Client: My target is a DUF721 domain-containing protein from Pseudomonadota. Where does my 94-residue minibinder sit on it?

Target sequence: MRQLIANPSSILYRLLQHSQTLEQLDNWLQASLPIPLQQHCYIANLRNNTLVVHTDSSLWATRLRYLTPELLYRWQQEKSMPTIDKIEIRIRPLGTSIKLSLS

Starting binder: HRRRILRLLIRVLRFARRILKERRDENEEEEEEEEEEELIEALEQMIEEEDEEEEAQIQEIVDEFDGMIRKQSPADLRELIKELVKLIKKLLRS

Here is the predicted structure of the unmutated complex.
């Protein structure tokens, strides 16, 4: 098994496992945030115990930053959750702006 | 969930194809199966017309797997591409 980590099957398995983990984190985040904020925050990745979250504006990024200490504390209490030491917030407005104008 | 994982798989497929083509000598360039190429192009067009924010999220994940994919031999990349196409077809049919 370990000798197969670098082969194509291992990469696909790791990719799928990583995607499943991110889905679980996204479900938890959506359950943890108040409704207006949850609609503007999206899990992008988890790397080096840092959760990468995208938002569509600086307003939502600021609101999420205020909650970060509470979110980290609550997540660290969950035994089923991966270890998260930091939340990195990035603002990605371009594509989202187009969709918002249409809706 | 299924839609997001499909987009991720297609993006990795595109990346793996690009790496494989970059490593071929001009004299070693093989004719790709036309059917496989047409499928891949249709899949790539589907993901390129989608939400840029979702694309950025997927790109963050692809970047984390970049080094692992680049380390694969051309034969292993062909096998990865075949496995990706098979899984994508399975997900599209279910």
């Amino acid at each position: 098994m370990r000798q197969l980590i670098a082969n194509p099957s291992s990469i696909l398995y790791r990719l799928l496992q990583h995607s499943q983990t991110l889905e679980q984190l996204d479900n938890w985040l959506q359950a943890s945030l108040p409704i207006p904020l949850q609609q503007h925050c999206y899990i992008a990745n988890l790397r080096n115990n840092t959760l990468v979250v995208h938002t569509d504006s600086s307003l939502w990024a600021t609101r999420l930053r205020y909650l970060t200490p509470e979110l980290l504390y609550r997540w660290q209490q969950e035994k089923s959750m991966p270890t998260i030491d930091k939340i990195e917030i990035r603002i990605r407005p371009l594509g989202t702006s187009i969709k918002l104008s249409l809706s | 969930h299924r839609r997001r994982i499909l987009r991720l798989l297609i993006r990795v497929l595109r990346f793996a194809r690009r790496i494989l083509k970059e490593r071929r000598d001009e004299n070693e360039e093989e004719e790709e199966e036309e059917e496989e190429e047409e499928l891949i192009e249709a899949l790539e067009q589907m993901i390129e017309e989608e939400d840029e924010e979702e694309e950025a999220q997927i790109q963050e994940i692809v970047d984390e797997f970049d080094g692992m994919i680049r380390k694969q031999s051309p034969a292993d990349l062909r096998e990865l591409i075949k496995e990706l196409v098979k899984l994508i077809k399975k997900l599209l049919r279910s």

Consultant: It spans a helical stretch, including target P8, I11, L12, L15 and L16, and neighbouring strands bearing target Y42, A44, N45 and H54. All structures and outcomes here come from computation rather than experiment. Each variant is compared with the parent sequence, meaning the best design so far.

Client: How do the binder mutations E60→L and L84→P affect binding?

Consultant: Very unfavourably; predicted binding suffers greatly. No reliable pose emerges, but leucine cannot keep E60's salt bridges to target R90 and R92, and proline may disrupt binder helix 4.

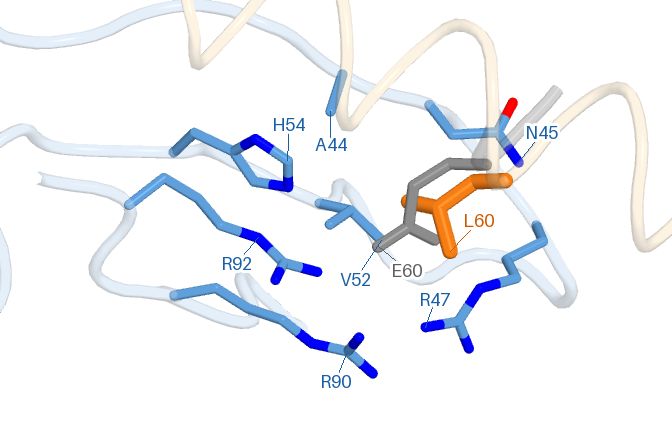
E60→L overlaid on the parent pose near target H54, R90 and R92, with the old side chain gray, the new orange and target residues blue. Here and below, any dashes link polar atoms that lie close in one sampled model; a bond that most other predictions lack is treated as absent in the text.

Client: Would a variant with E60→Q and L80→M outcompete the parent sequence?

Consultant: No, it is expected to lose. Its placement is uncertain. Glutamine lacks the charge that pairs with the target arginines, while methionine may fit target P8 less well than L80 does.

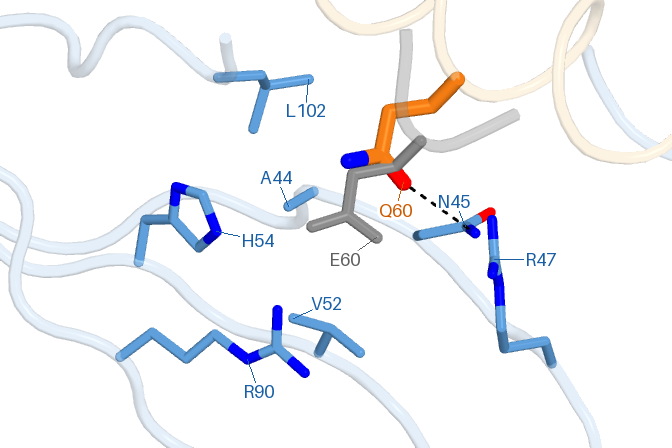
E60→Q beside target N45, R47, H54 and R90.

Client: Do I69→N and D76→L damage binding?

Consultant: They do, severely, in the prediction. Originally I69 grazes target I11 and D76 rests against target P8. The variant has no dependable pose to explain the loss, though a polar residue at 69 may disturb hydrophobic packing.

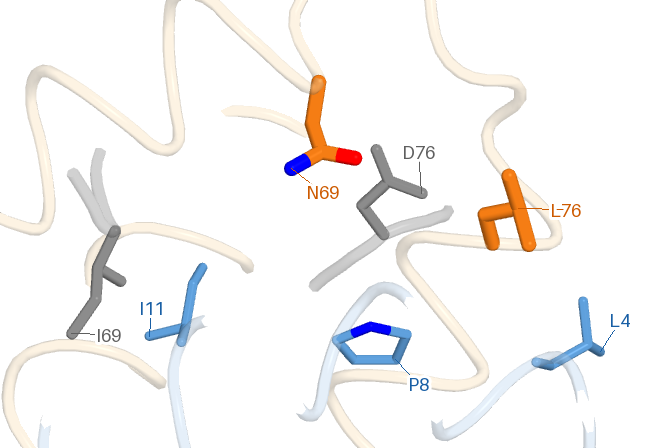
D76→L and I69→N near target L4, P8 and I11.

Client: With H1→S and E53→R, is binding stronger or weaker?

Consultant: Stronger, as modelled, so both mutations enter the parent sequence. S1 gives up histidine's packing against target E23 but hydrogen-bonds to it through the backbone. In helix 3, R53 still lies against target Y42 and trades a hydrogen bond with target T96 for one with the target Q39 backbone. Elsewhere, binder R4 gains a salt bridge to target E23, and E60 loses its bridge to target R92. Neither mutation can be credited alone.

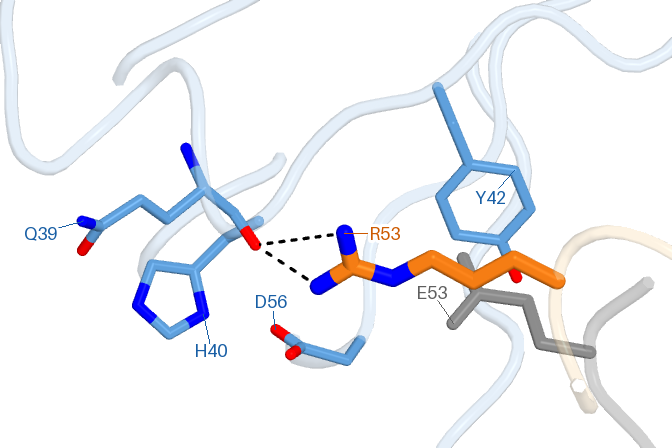
E53→R near target Q39, Y42 and D56, with the old binder overlaid on the new pose.

Client: Which way do F65→I and M68→E shift affinity?

Consultant: Downward; predicted affinity drops. F65 covers target R14, L15 and H18, whereas isoleucine reaches only L15. E68 forms a salt bridge with target R14 but loses methionine's contact with target I11. The charge pair apparently cannot repay the lost packing.

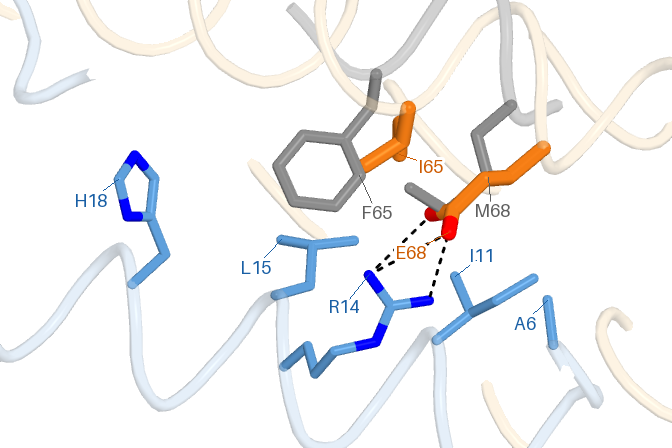
F65→I and M68→E against target I11, R14, L15 and H18.

Client: Characterise the effect of I5→L, I61→V and E64→S.

Consultant: Very favourable: computed binding improves greatly, and all three are carried forward. In helix 1, L5 settles against target L16, which isoleucine only brushes. V61 leaves target H18, S19 and L22 for N45, while S64 keeps the hydrogen bond to target N45 and drops the one to H18. Binder R4 now bonds to the target backbone at I43 and A44. Smaller side chains may let helix 3 sit better against the strands, though the contributions cannot be separated.

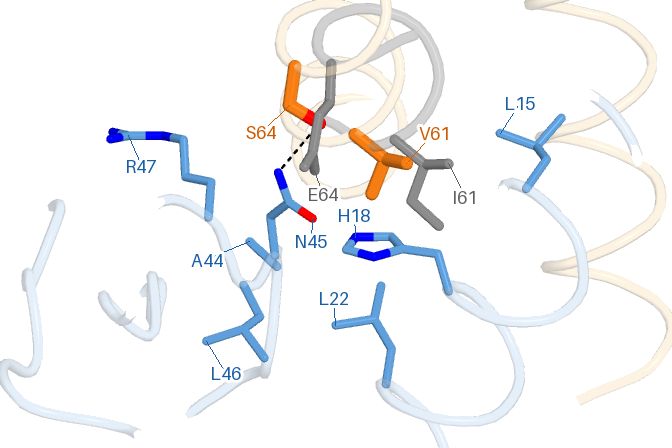
I61→V and E64→S among target H18, L22 and N45.

Client: Would A56→Q with E60→K beat this parent sequence?

Consultant: No, it is predicted to lose badly. Position 56 merely swaps a glancing contact with target H54 for one with Y42. K60 still touches target A44 but loses the hydrogen bond to target H54 and the salt bridge to R90. The binder shifts, and R4's backbone bonds disappear. Repulsion between lysine and the target arginines is a plausible cause.

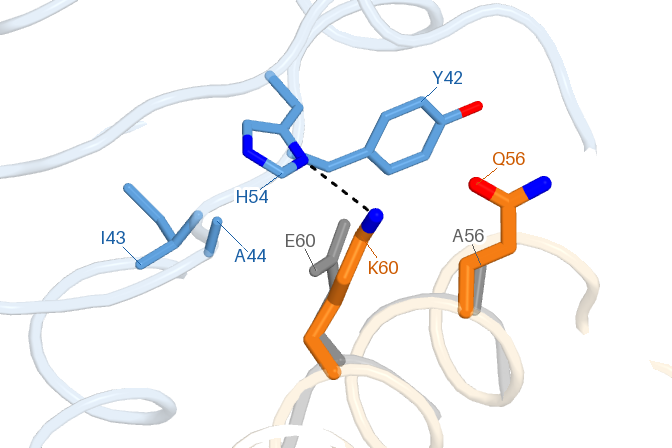
E60→K and A56→Q near target Y42, A44 and H54, with the old binder overlaid on the new pose.

Client: Assess whether E60→D with V61→L damages binding.

Consultant: It does; modelled binding suffers. D60 moves its salt bridge from target R90 to R47 and hydrogen-bonds to target N45. L61 adds contacts with target H18 and L22, but binder R4 loses its bond to target A44. Extra bulk at 61 may hinder seating despite touching more.

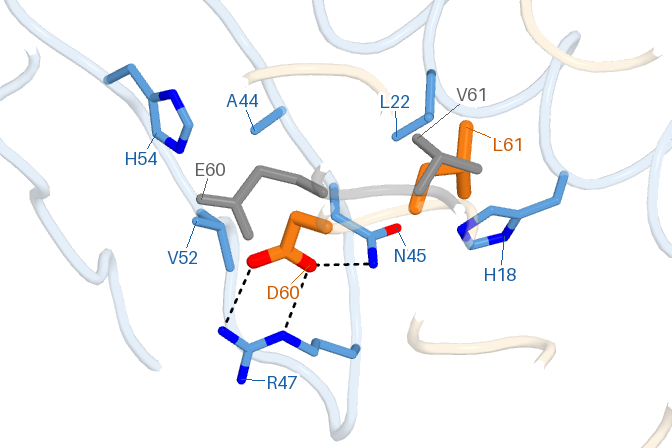
E60→D and V61→L beside target H18, L22, N45 and R47.

Client: Stronger or weaker with V61→N and I69→Y?

Consultant: Much weaker, by prediction, with no trustworthy pose. In the parent sequence, V61 meets target N45 and I69 meets target I11. A polar amide and a bulky ring may suit these aliphatic positions poorly.

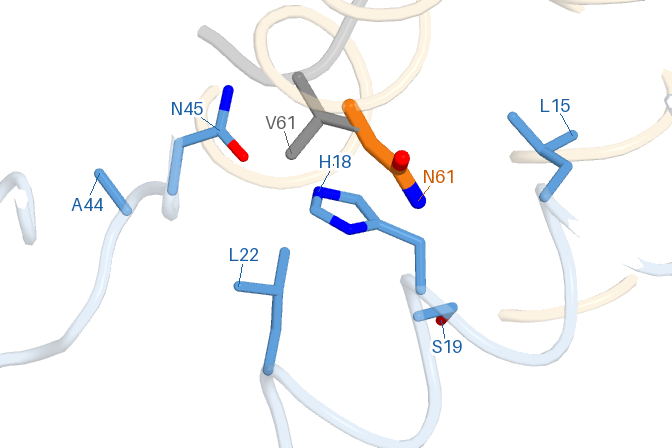
V61→N near target H18, L22, A44 and N45.

Client: Predict where L9→G, L80→A and L84→M take affinity.

Consultant: Downward; a steep drop is expected. Position 9 stays marginal to the interface, A80 still touches target I11, and M84 increases contact with target L12, so local contacts explain little. Glycine and alanine may weaken the binder's helical core; elsewhere, R4 loses its bonds to the target backbone.

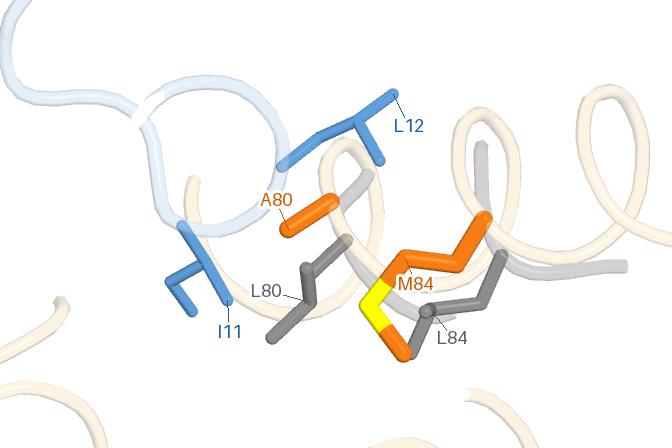
L80→A and L84→M beside target I11 and L12.

Client: What is the effect of L5→I with L9→I?

Consultant: Unfavourable: predicted binding suffers. I9 gains packing against target L15, but I5 leaves target L16 and only skims S19, and binder R4 again loses its backbone bonds. Leucine's shape at 5 may reach target L16 better.

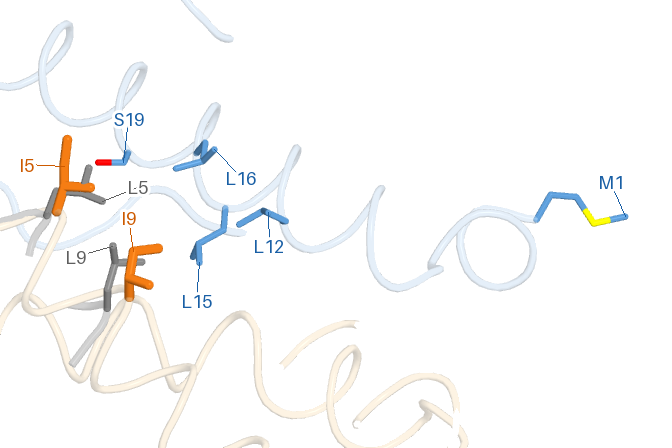
L5→I and L9→I near target L12, L15, L16 and S19.

Client: Would a variant with E60→D and E83→L outcompete the parent sequence?

Consultant: Yes, it is predicted to, and it becomes the parent sequence. D60 again leaves target H54 and R90 for a salt bridge to R47 and closer contact with N45. In helix 4, E83 hardly reaches target L12, whereas L83 lies against the nonpolar ring of target P8. Since E60→D also appears in a losing variant, the accompanying mutation matters, and aspartate's own benefit is unproven.

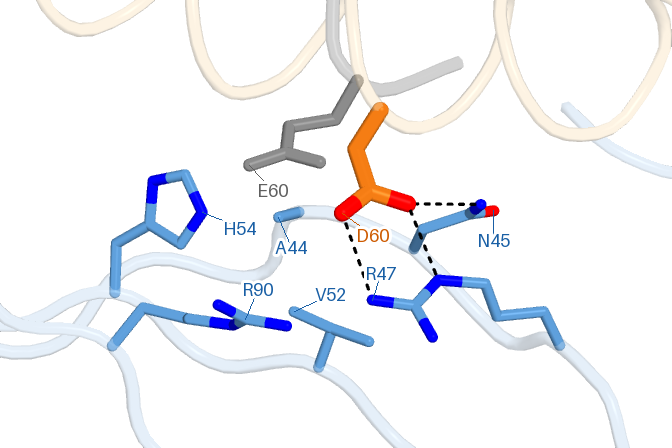
E60→D among target N45, R47, H54 and R90.

Client: Do L43→A and Q72→M harm binding?

Consultant: They do; computed binding declines. In a binder loop, M72 keeps contact with target I11 and adds P8, but loses glutamine's hydrogen bond to the target A6 backbone. That bond may matter, although binder position 43, with no lasting target contact, could act through the fold.

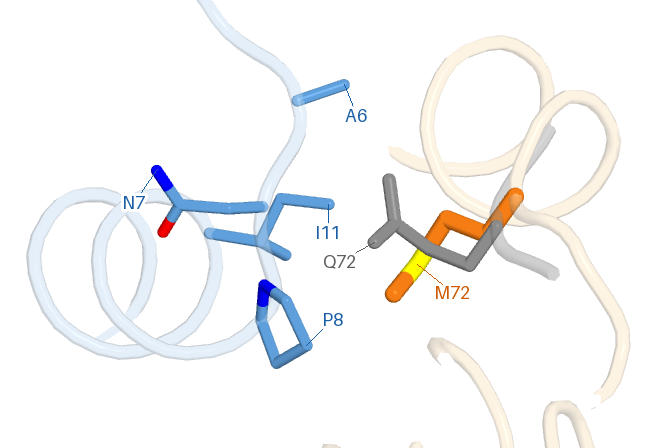
Q72→M beside target A6, P8 and I11.

Client: Pick the word for Q57→A with M68→A: stronger or weaker?

Consultant: Neither; they are predicted about equal, so the parent sequence stays. A57 keeps target A44 but loses H54. A68 only brushes target I11 and R14, where methionine packs against both and target A6. Those lost contacts seem to contribute little.

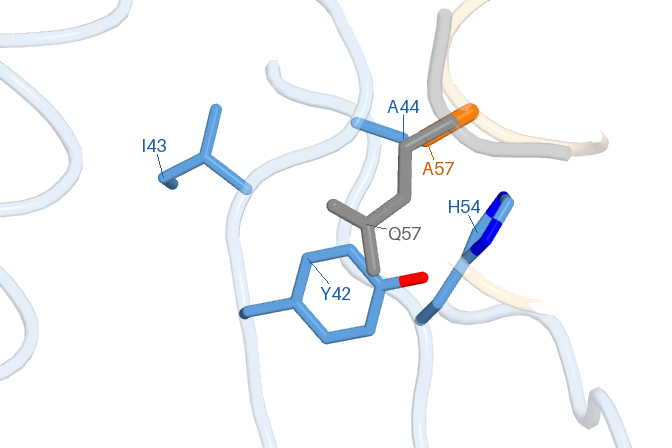
Q57→A near target Y42, A44 and H54.

Client: Which way does affinity move with E48→A and Q57→A?

Consultant: Neither way; expected affinity is about unchanged, and neither is kept. Binder position 48, in helix 2, has no persistent target contact, and A57 again gives up target H54 without apparent cost.

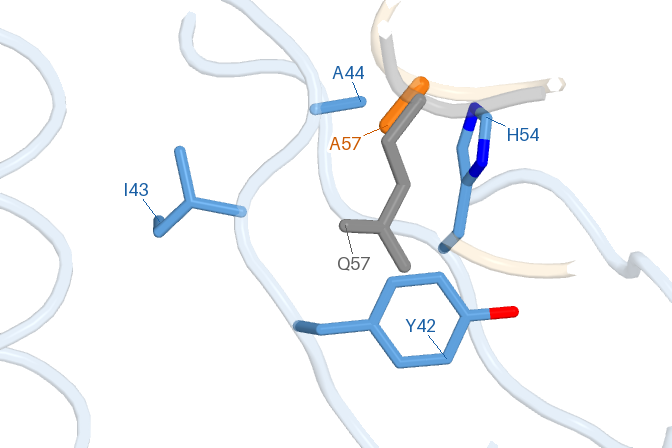
Q57→A alongside target I43, A44 and H54.

Client: Characterise the effect of E50→P and K89→N.

Consultant: Neutral: modelled binding is essentially unaltered, and the parent sequence stands. Neither the loop position 50 nor helix position 89 engages the target consistently. Binder R4 loses its backbone bonds while Q57 gains one to target I43, suggesting that R4's bonds are not indispensable.

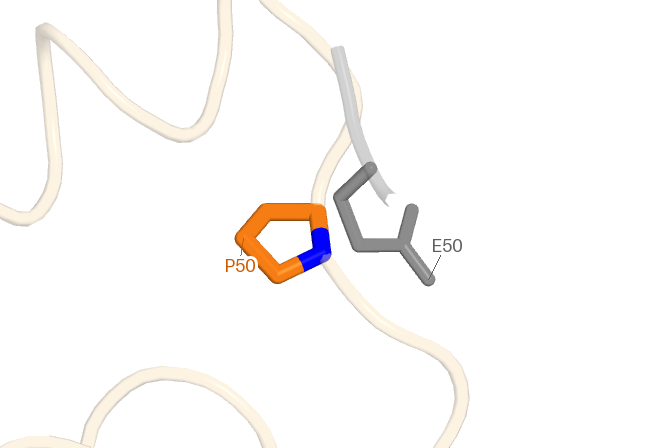
E50→P, with no target residue close enough to draw.

Client: Which design is best overall?

Consultant: The one carrying H1→S, I5→L, E53→R, E60→D, I61→V, E64→S and E83→L. It is predicted to bind far better than the start, with a confidently modelled interface.

Final binder: SRRRLLRLLIRVLRFARRILKERRDENEEEEEEEEEEELIEALEQMIEEEDEREEAQIQDVVDSFDGMIRKQSPADLRELIKLLVKLIKKLLRS

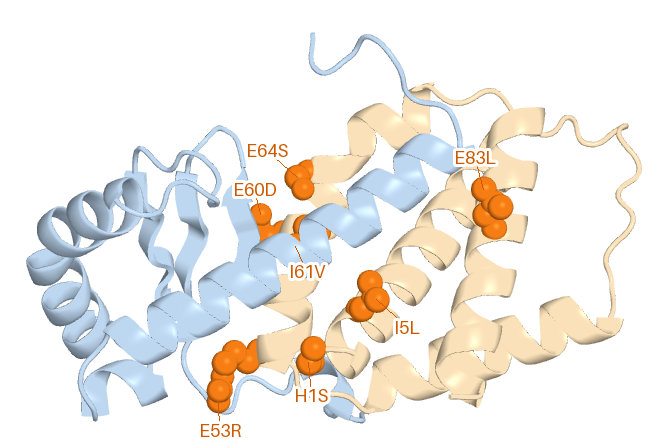
The final complex, with the target pale blue, the binder pale orange and side chains that differ from the start as orange spheres.

Client: What does this target want from a binder?

Consultant: Along the target's helical stretch, the predictions favour hydrophobic cover: binder L5 and L87 on target L16, V12 and aromatic F65 on target L15, and L80 and L83 on target P8, with Q72 bonding to the target A6 backbone. At the strands, they favour an acid at binder 60 facing target R47 or R90, compact V61 and S64 beside target N45, and R53 against target Y42. Binder positions 57 and 68 tolerate alanine.

These preferences are inferred from mutations made in groups. With that caution, the predictions argue against neutralising or reversing the charge at binder 60, enlarging 61, replacing the ring at 65, putting polar side chains at 69, or introducing glycine or proline into the binder's helices.